# Fitting a nanobody to sirohydrochlorin cobaltochelatase

An isoleucine stands out in a loop of sirohydrochlorin cobaltochelatase from Betaproteobacteria: a greasy side chain beside a run of acidic ones, between a helix and a strand.

Target sequence: MKTRAIVLFAHGARDPRWAEPFNKITERLQSVLIDEEVRLCFLELMKPSLTDTVADIAYLGFKEITIVPLFMAQGGHLREDLPKILAQLREHHPEVKFHQTSAIGDAPELLDAIAQWVINTTRS

Starting nanobody: QVQLVESGGGSVQAGGSLRLSCVASGDISSILVMGWFRQAPGKEREGVAALSVKYGNTYYADSVKGRFTVSLDNAKNTVYLQMNSLKPEDTALYYCAARRPGTLSGYRPKAYQYWGQGTQVTVSA

That residue, Ile34, meets the binder's Val33 and Tyr59, while the binder's CDR3 loop hydrogen-bonds along target Glu36 to Arg39. Numbering is sequential along each chain. Every structure and effect on binding here is predicted by computer, not measured. Each variant makes replacements in the best binder so far, called the template.

## 1. What do T103E and R108Y do?

The variant underperforms badly in silico. Binder Thr103 lies against target Arg39, and binder Arg108 forms a salt bridge with target Glu37. With both replaced, no reliable pose emerges, and neither can be blamed alone.

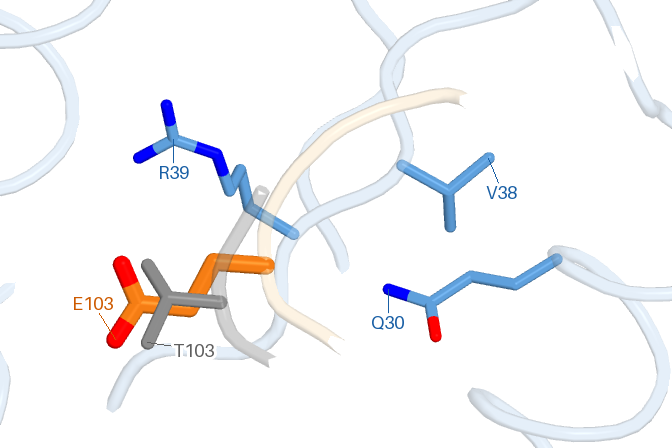
T103E on the template's pose (old side chain gray, new orange), with target Gln30, Val38 and Arg39 in blue. In every panel, a dashed line is a polar contact in that particular model; only those that persist from model to model count as bonds in the text.

## 2. How do L32F and G102D fare?

They underperform by a wide margin, leaving the binder's placement uncertain. In the template, Leu32 grazes the target helix and the Gly102 backbone hydrogen-bonds to target Gln30, an approach that may leave little room for aspartate.

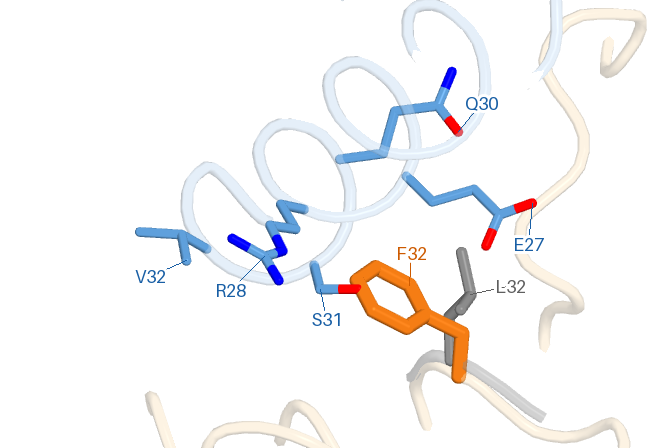
L32F on the template's pose, near target Glu27, Gln30 and Ser31.

## 3. What about Y59H and Y107F?

This pair outperforms the template in silico and is carried forward. Binder His59 keeps tyrosine's packing against target Ile34 and Asp35. Binder Phe107 still meets Asp35 and adds a backbone-to-backbone hydrogen bond with Ile34, although binder Tyr55 loses target Arg28. The rings seem sufficient without their hydroxyls.

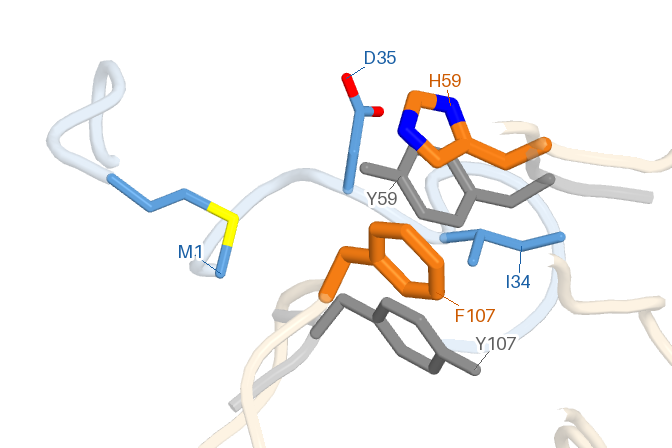
Y59H and Y107F beside target Ile34 and Asp35.

## 4. Where do L32E, S52G and Y55R lead?

The variant underperforms heavily and has no dependable pose. The template's Leu32 touches target Glu27, its Ser52 hydrogen-bonds to target Ser31's backbone, and its Tyr55 covers Ser31 and Val32. Charged replacements may suit this packing poorly, and glutamate could repel Glu27.

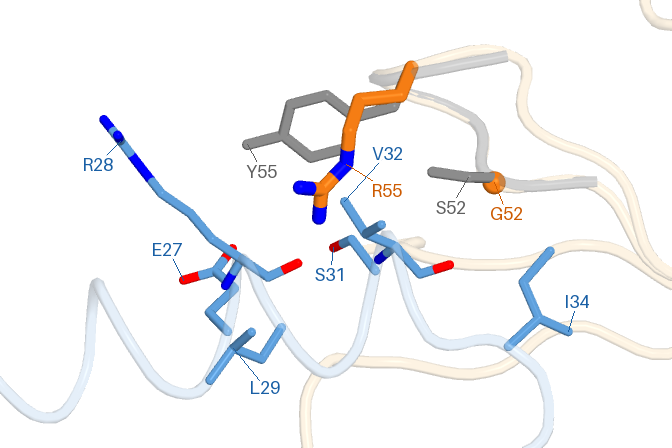
Y55R and S52G on the template's pose, near target Ser31, Val32 and Ile34.

## 5. What follows from L32P and L51I?

Together they underperform severely in silico. Binder Pro32 gives up leucine's contact with target Glu27, while position 51 still only brushes target Ile34. Binder Arg99 gains a bond to Ile34's backbone, but Gly102 and Thr103 lose theirs to target Gln30 and Arg39. Rigid proline may disturb the neighboring CDR3.

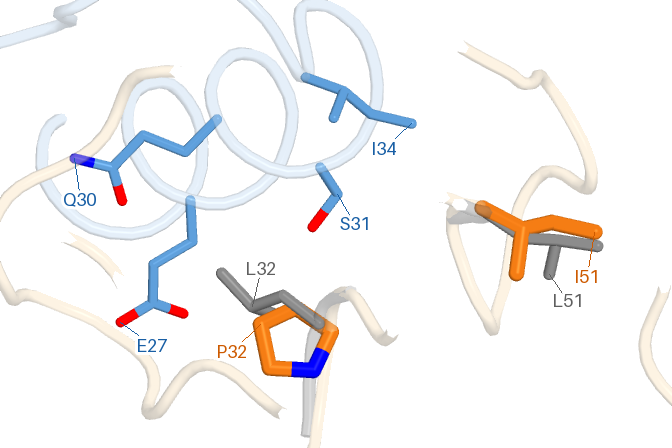
L32P and L51I with target Glu27, Ser31 and Ile34.

## 6. How do T58F, T103Y and G106R compare?

They greatly underperform the template, with no credible pose. Binder Thr58 is peripheral, but the backbones of Thr103 and Gly106 bond to target Arg39 and Glu36. Bulky side chains could obstruct that close approach.

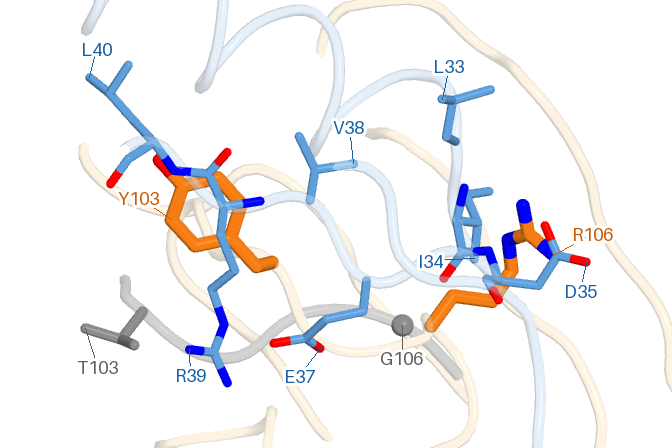
G106R and T103Y on the template's pose, near target Asp35, Glu37 and Arg39.

## 7. What happens with R108Y and Y112F?

The variant outperforms in silico and becomes the template. Binder Tyr108 trades the salt bridge to target Glu37 for a hydrogen bond and packing, and removes a positive charge near target Arg39, plausibly easing repulsion. Binder Phe112 makes no lasting contact. Elsewhere, binder Ser52 and Arg99 gain hydrogen bonds to target Ser31 and Ile34.

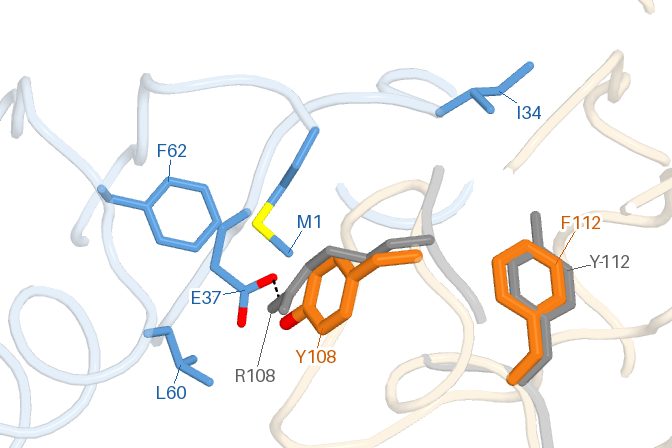
R108Y and Y112F with target Ile34, Glu37, Leu60 and Phe62.

## 8. What comes of L32K, P101V and G102Y?

This combination underperforms sharply and cannot be placed reliably. The template's Leu32 and Pro101 rest on target Glu27, and its Gly102 bonds to target Gln30. Changing them together probably spoils the fit against the helix.

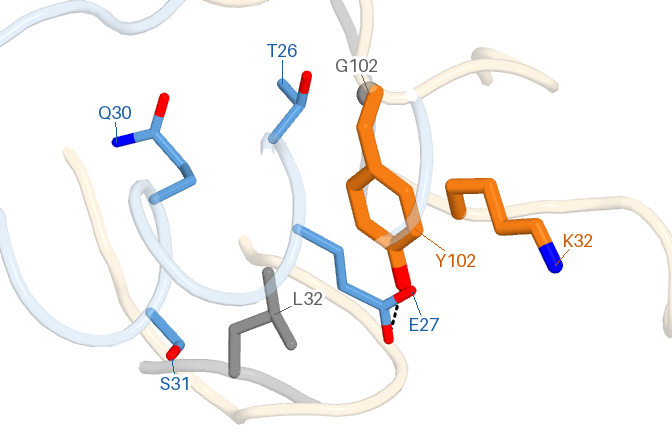
G102Y and L32K beside target Glu27, Gln30 and Ser31.

## 9. And T103Y, S105I and G106N?

These underperform by a long way, without a trustworthy pose. Binder Gly106 only skims the target in this template, but Thr103 holds target Arg39, and Ser105 bonds to the backbone of target Glu36 and Val38. Isoleucine lacks the hydroxyl for that job.

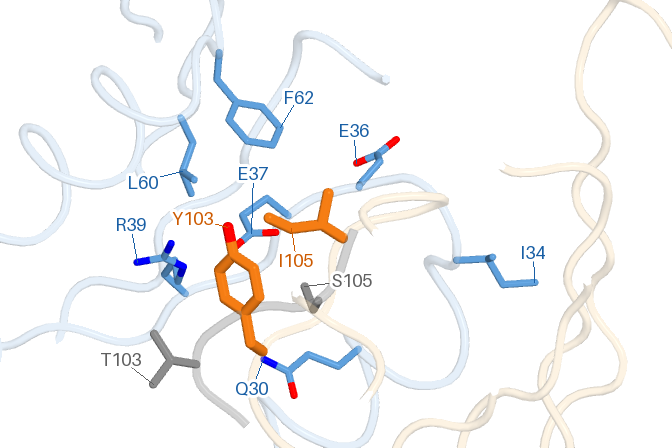
S105I and T103Y on the template's pose, near target Gln30, Glu36 and Arg39.

## 10. What do T58N, S105F and F107T change?

The result underperforms drastically in silico, and its pose is uncertain. Binder Thr58 has little contact to lose, so likelier causes are losing Ser105's hydroxyl or the Phe107 ring that covers target Ile34 and Asp35.

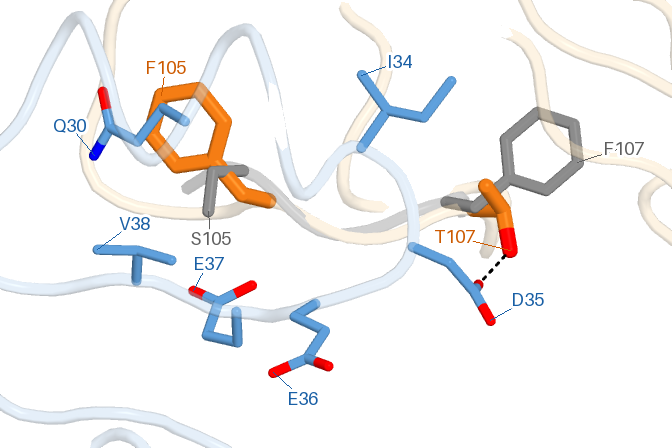
S105F and F107T with target Gln30, Ile34, Asp35 and Val38.

## 11. How do R99S, P101Y and Y108F perform?

They underperform badly, yielding no convincing complex. Binder Arg99 reaches the backbone of target Gln30 and Ile34, probably too far for serine. Also removed are the binder's Pro101, against target Glu27, and its Tyr108 hydroxyl, by target Glu37.

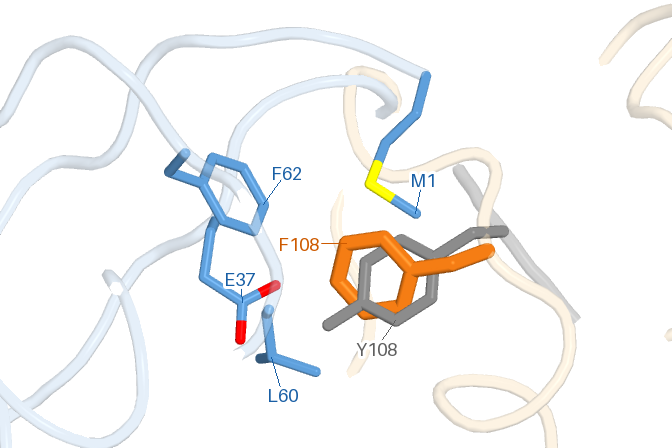
Y108F on the template's pose, near target Glu37, Leu60 and Phe62.

## 12. What is the effect of L32V and H59Y?

The variant roughly matches the template in silico, so neither replacement is kept. The binder's shorter Val32 retains target Ser31 but loses Glu27 and Gln30, while its Tyr59 packs as histidine does. Both positions appear to allow some latitude.

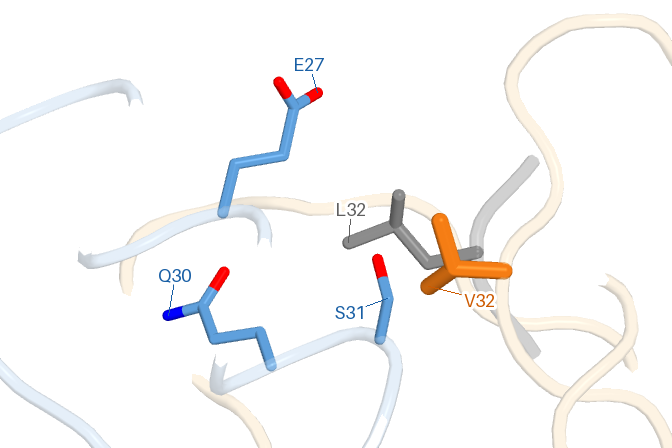
L32V beside target Glu27, Gln30 and Ser31.

## 13. Where do L32R, S52A and L104F land?

This variant outperforms the template in silico and takes its place. Where leucine hardly makes contact, binder Phe104 packs against target Arg39 and Leu60, and binder Tyr108 now reaches Leu60 too. Binder Ala52 exchanges hydrogen bonds to target Ser31 for packing against Ile34, while binder Arg32 keeps only Ser31. Added nonpolar contact may explain the gain, though no replacement is tested alone.

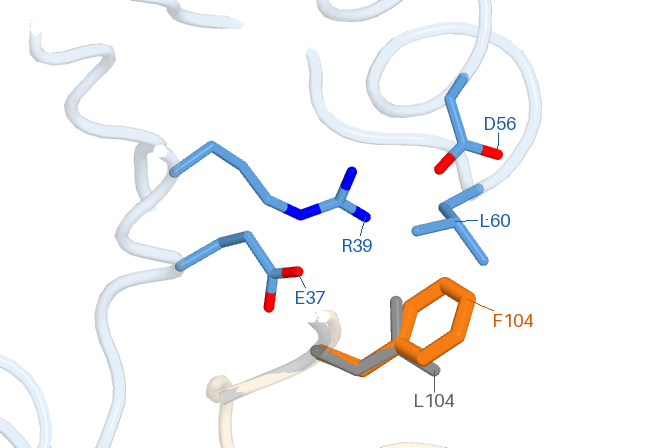
L104F with target Glu37, Arg39, Asp56 and Leu60.

## 14. What do L51M, T58E and F107I bring?

They underperform by a large margin. Binder positions 51 and 58 remain marginal. Binder Ile107 still touches target Ile34 and Asp35 but loses the backbone bond to Ile34, and the binder's Ala52, Asn57 and Arg99 shed nearby contacts. New bonds to target Glu36 apparently cannot compensate.

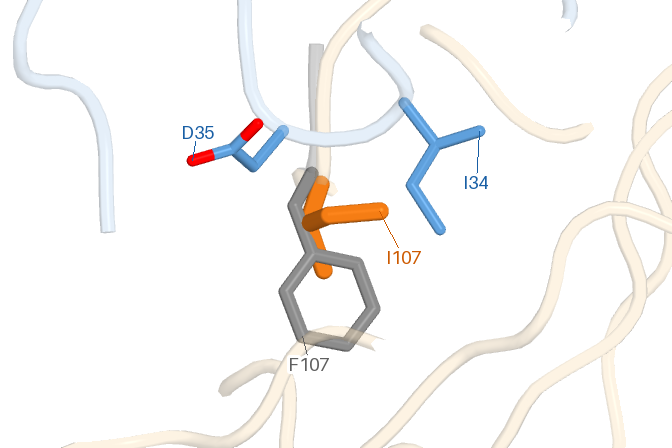
F107I beside target Ile34 and Asp35.

## 15. How about T58F, T103A and G106E?

In silico, the variant underperforms severely and finds no reliable placement. Binder Thr58 barely contributes contact, whereas the Thr103 and Gly106 backbones bond to target Arg39 and Glu37. Glutamate at 106 may crowd this acidic stretch.

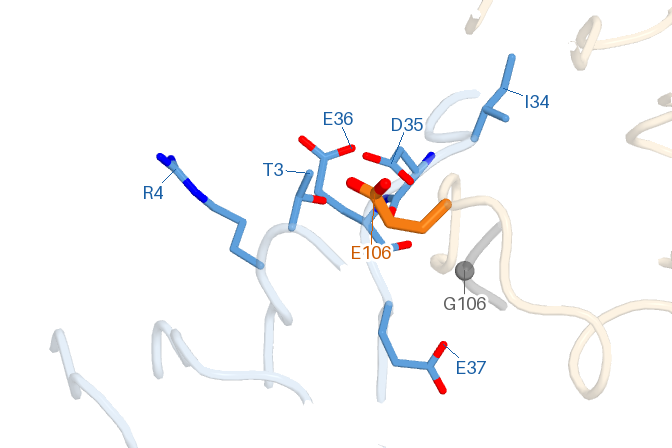
G106E on the template's pose, near target Asp35, Glu36 and Glu37.

## 16. What results from R32G, P101L and G106K?

These underperform heavily, with the pose again in doubt. Binder Arg32 and Pro101 supply the template's packing against target Ser31 and Glu27. Lysine at 106 might seem suited to target Glu37, but positive, negative and neutral replacements there all accompany large losses, suggesting that glycine's size or flexibility matters.

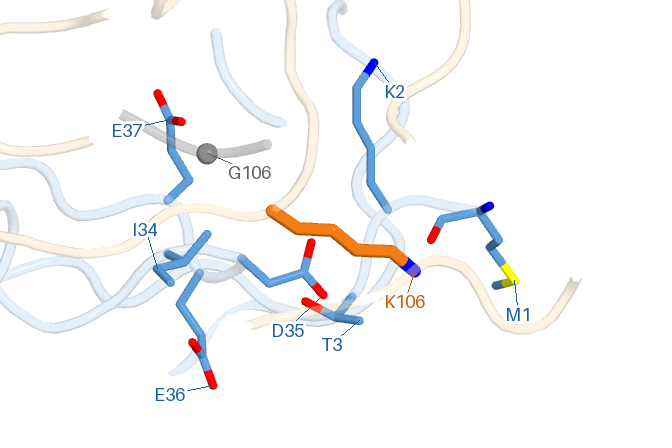
G106K on the template's pose, near target Asp35, Glu36 and Glu37.

## 17. How do F104G and Y108R turn out?

The pair greatly underperforms in silico. Binder Gly104 forfeits the packing against target Arg39 and Leu60. Binder Arg108 restores the salt bridge to target Glu37, but puts like charge near Arg39 and loses tyrosine's contacts with target Lys2, Leu60 and Phe62.

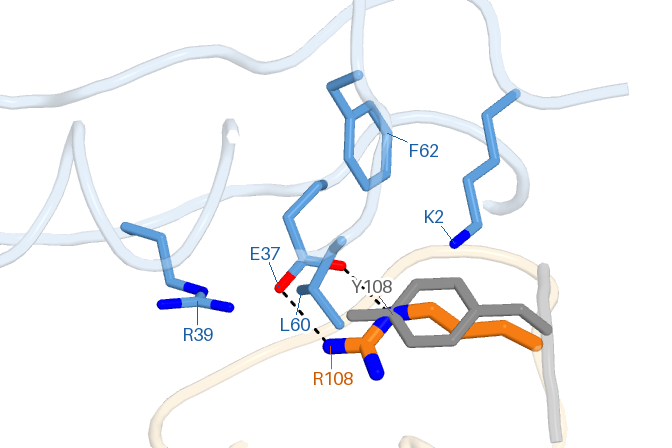
Y108R with target Lys2, Glu37, Arg39, Leu60 and Phe62.

## What does this target want?

Variant 13 is the best overall and far outperforms the start in silico, with a confidently predicted interface. It carries L32R, S52A, Y59H, L104F, Y107F, R108Y and Y112F.

Final sequence: QVQLVESGGGSVQAGGSLRLSCVASGDISSIRVMGWFRQAPGKEREGVAALAVKYGNTHYADSVKGRFTVSLDNAKNTVYLQMNSLKPEDTALYYCAARRPGTFSGFYPKAFQYWGQGTQVTVSA

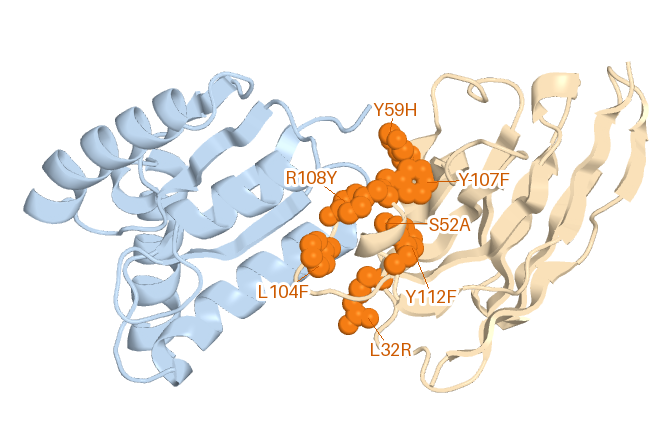
The final complex, with the target pale blue, the binder pale orange and side chains that differ from the start as orange spheres.

The predictions favor surrounding target Ile34 with small nonpolar side chains at binder positions 33 and 52, and rings at 59 and 107. They also favor aromatics at 104 and 108, spanning target Glu37, Arg39, Leu60 and Phe62. Binder Tyr55 and Pro101 cover the helix, while Asn57, the long Arg99 and the small Ser105 hydrogen-bond to target backbone.

Because replacements come in groups, the cautions are inferences. The predictions favor keeping binder Gly102, Thr103 and Gly106, whose backbones bond to the target, and avoiding bulk at 105, proline at 32, loss of the ring at 107, and positive charge at 108 beside target Arg39.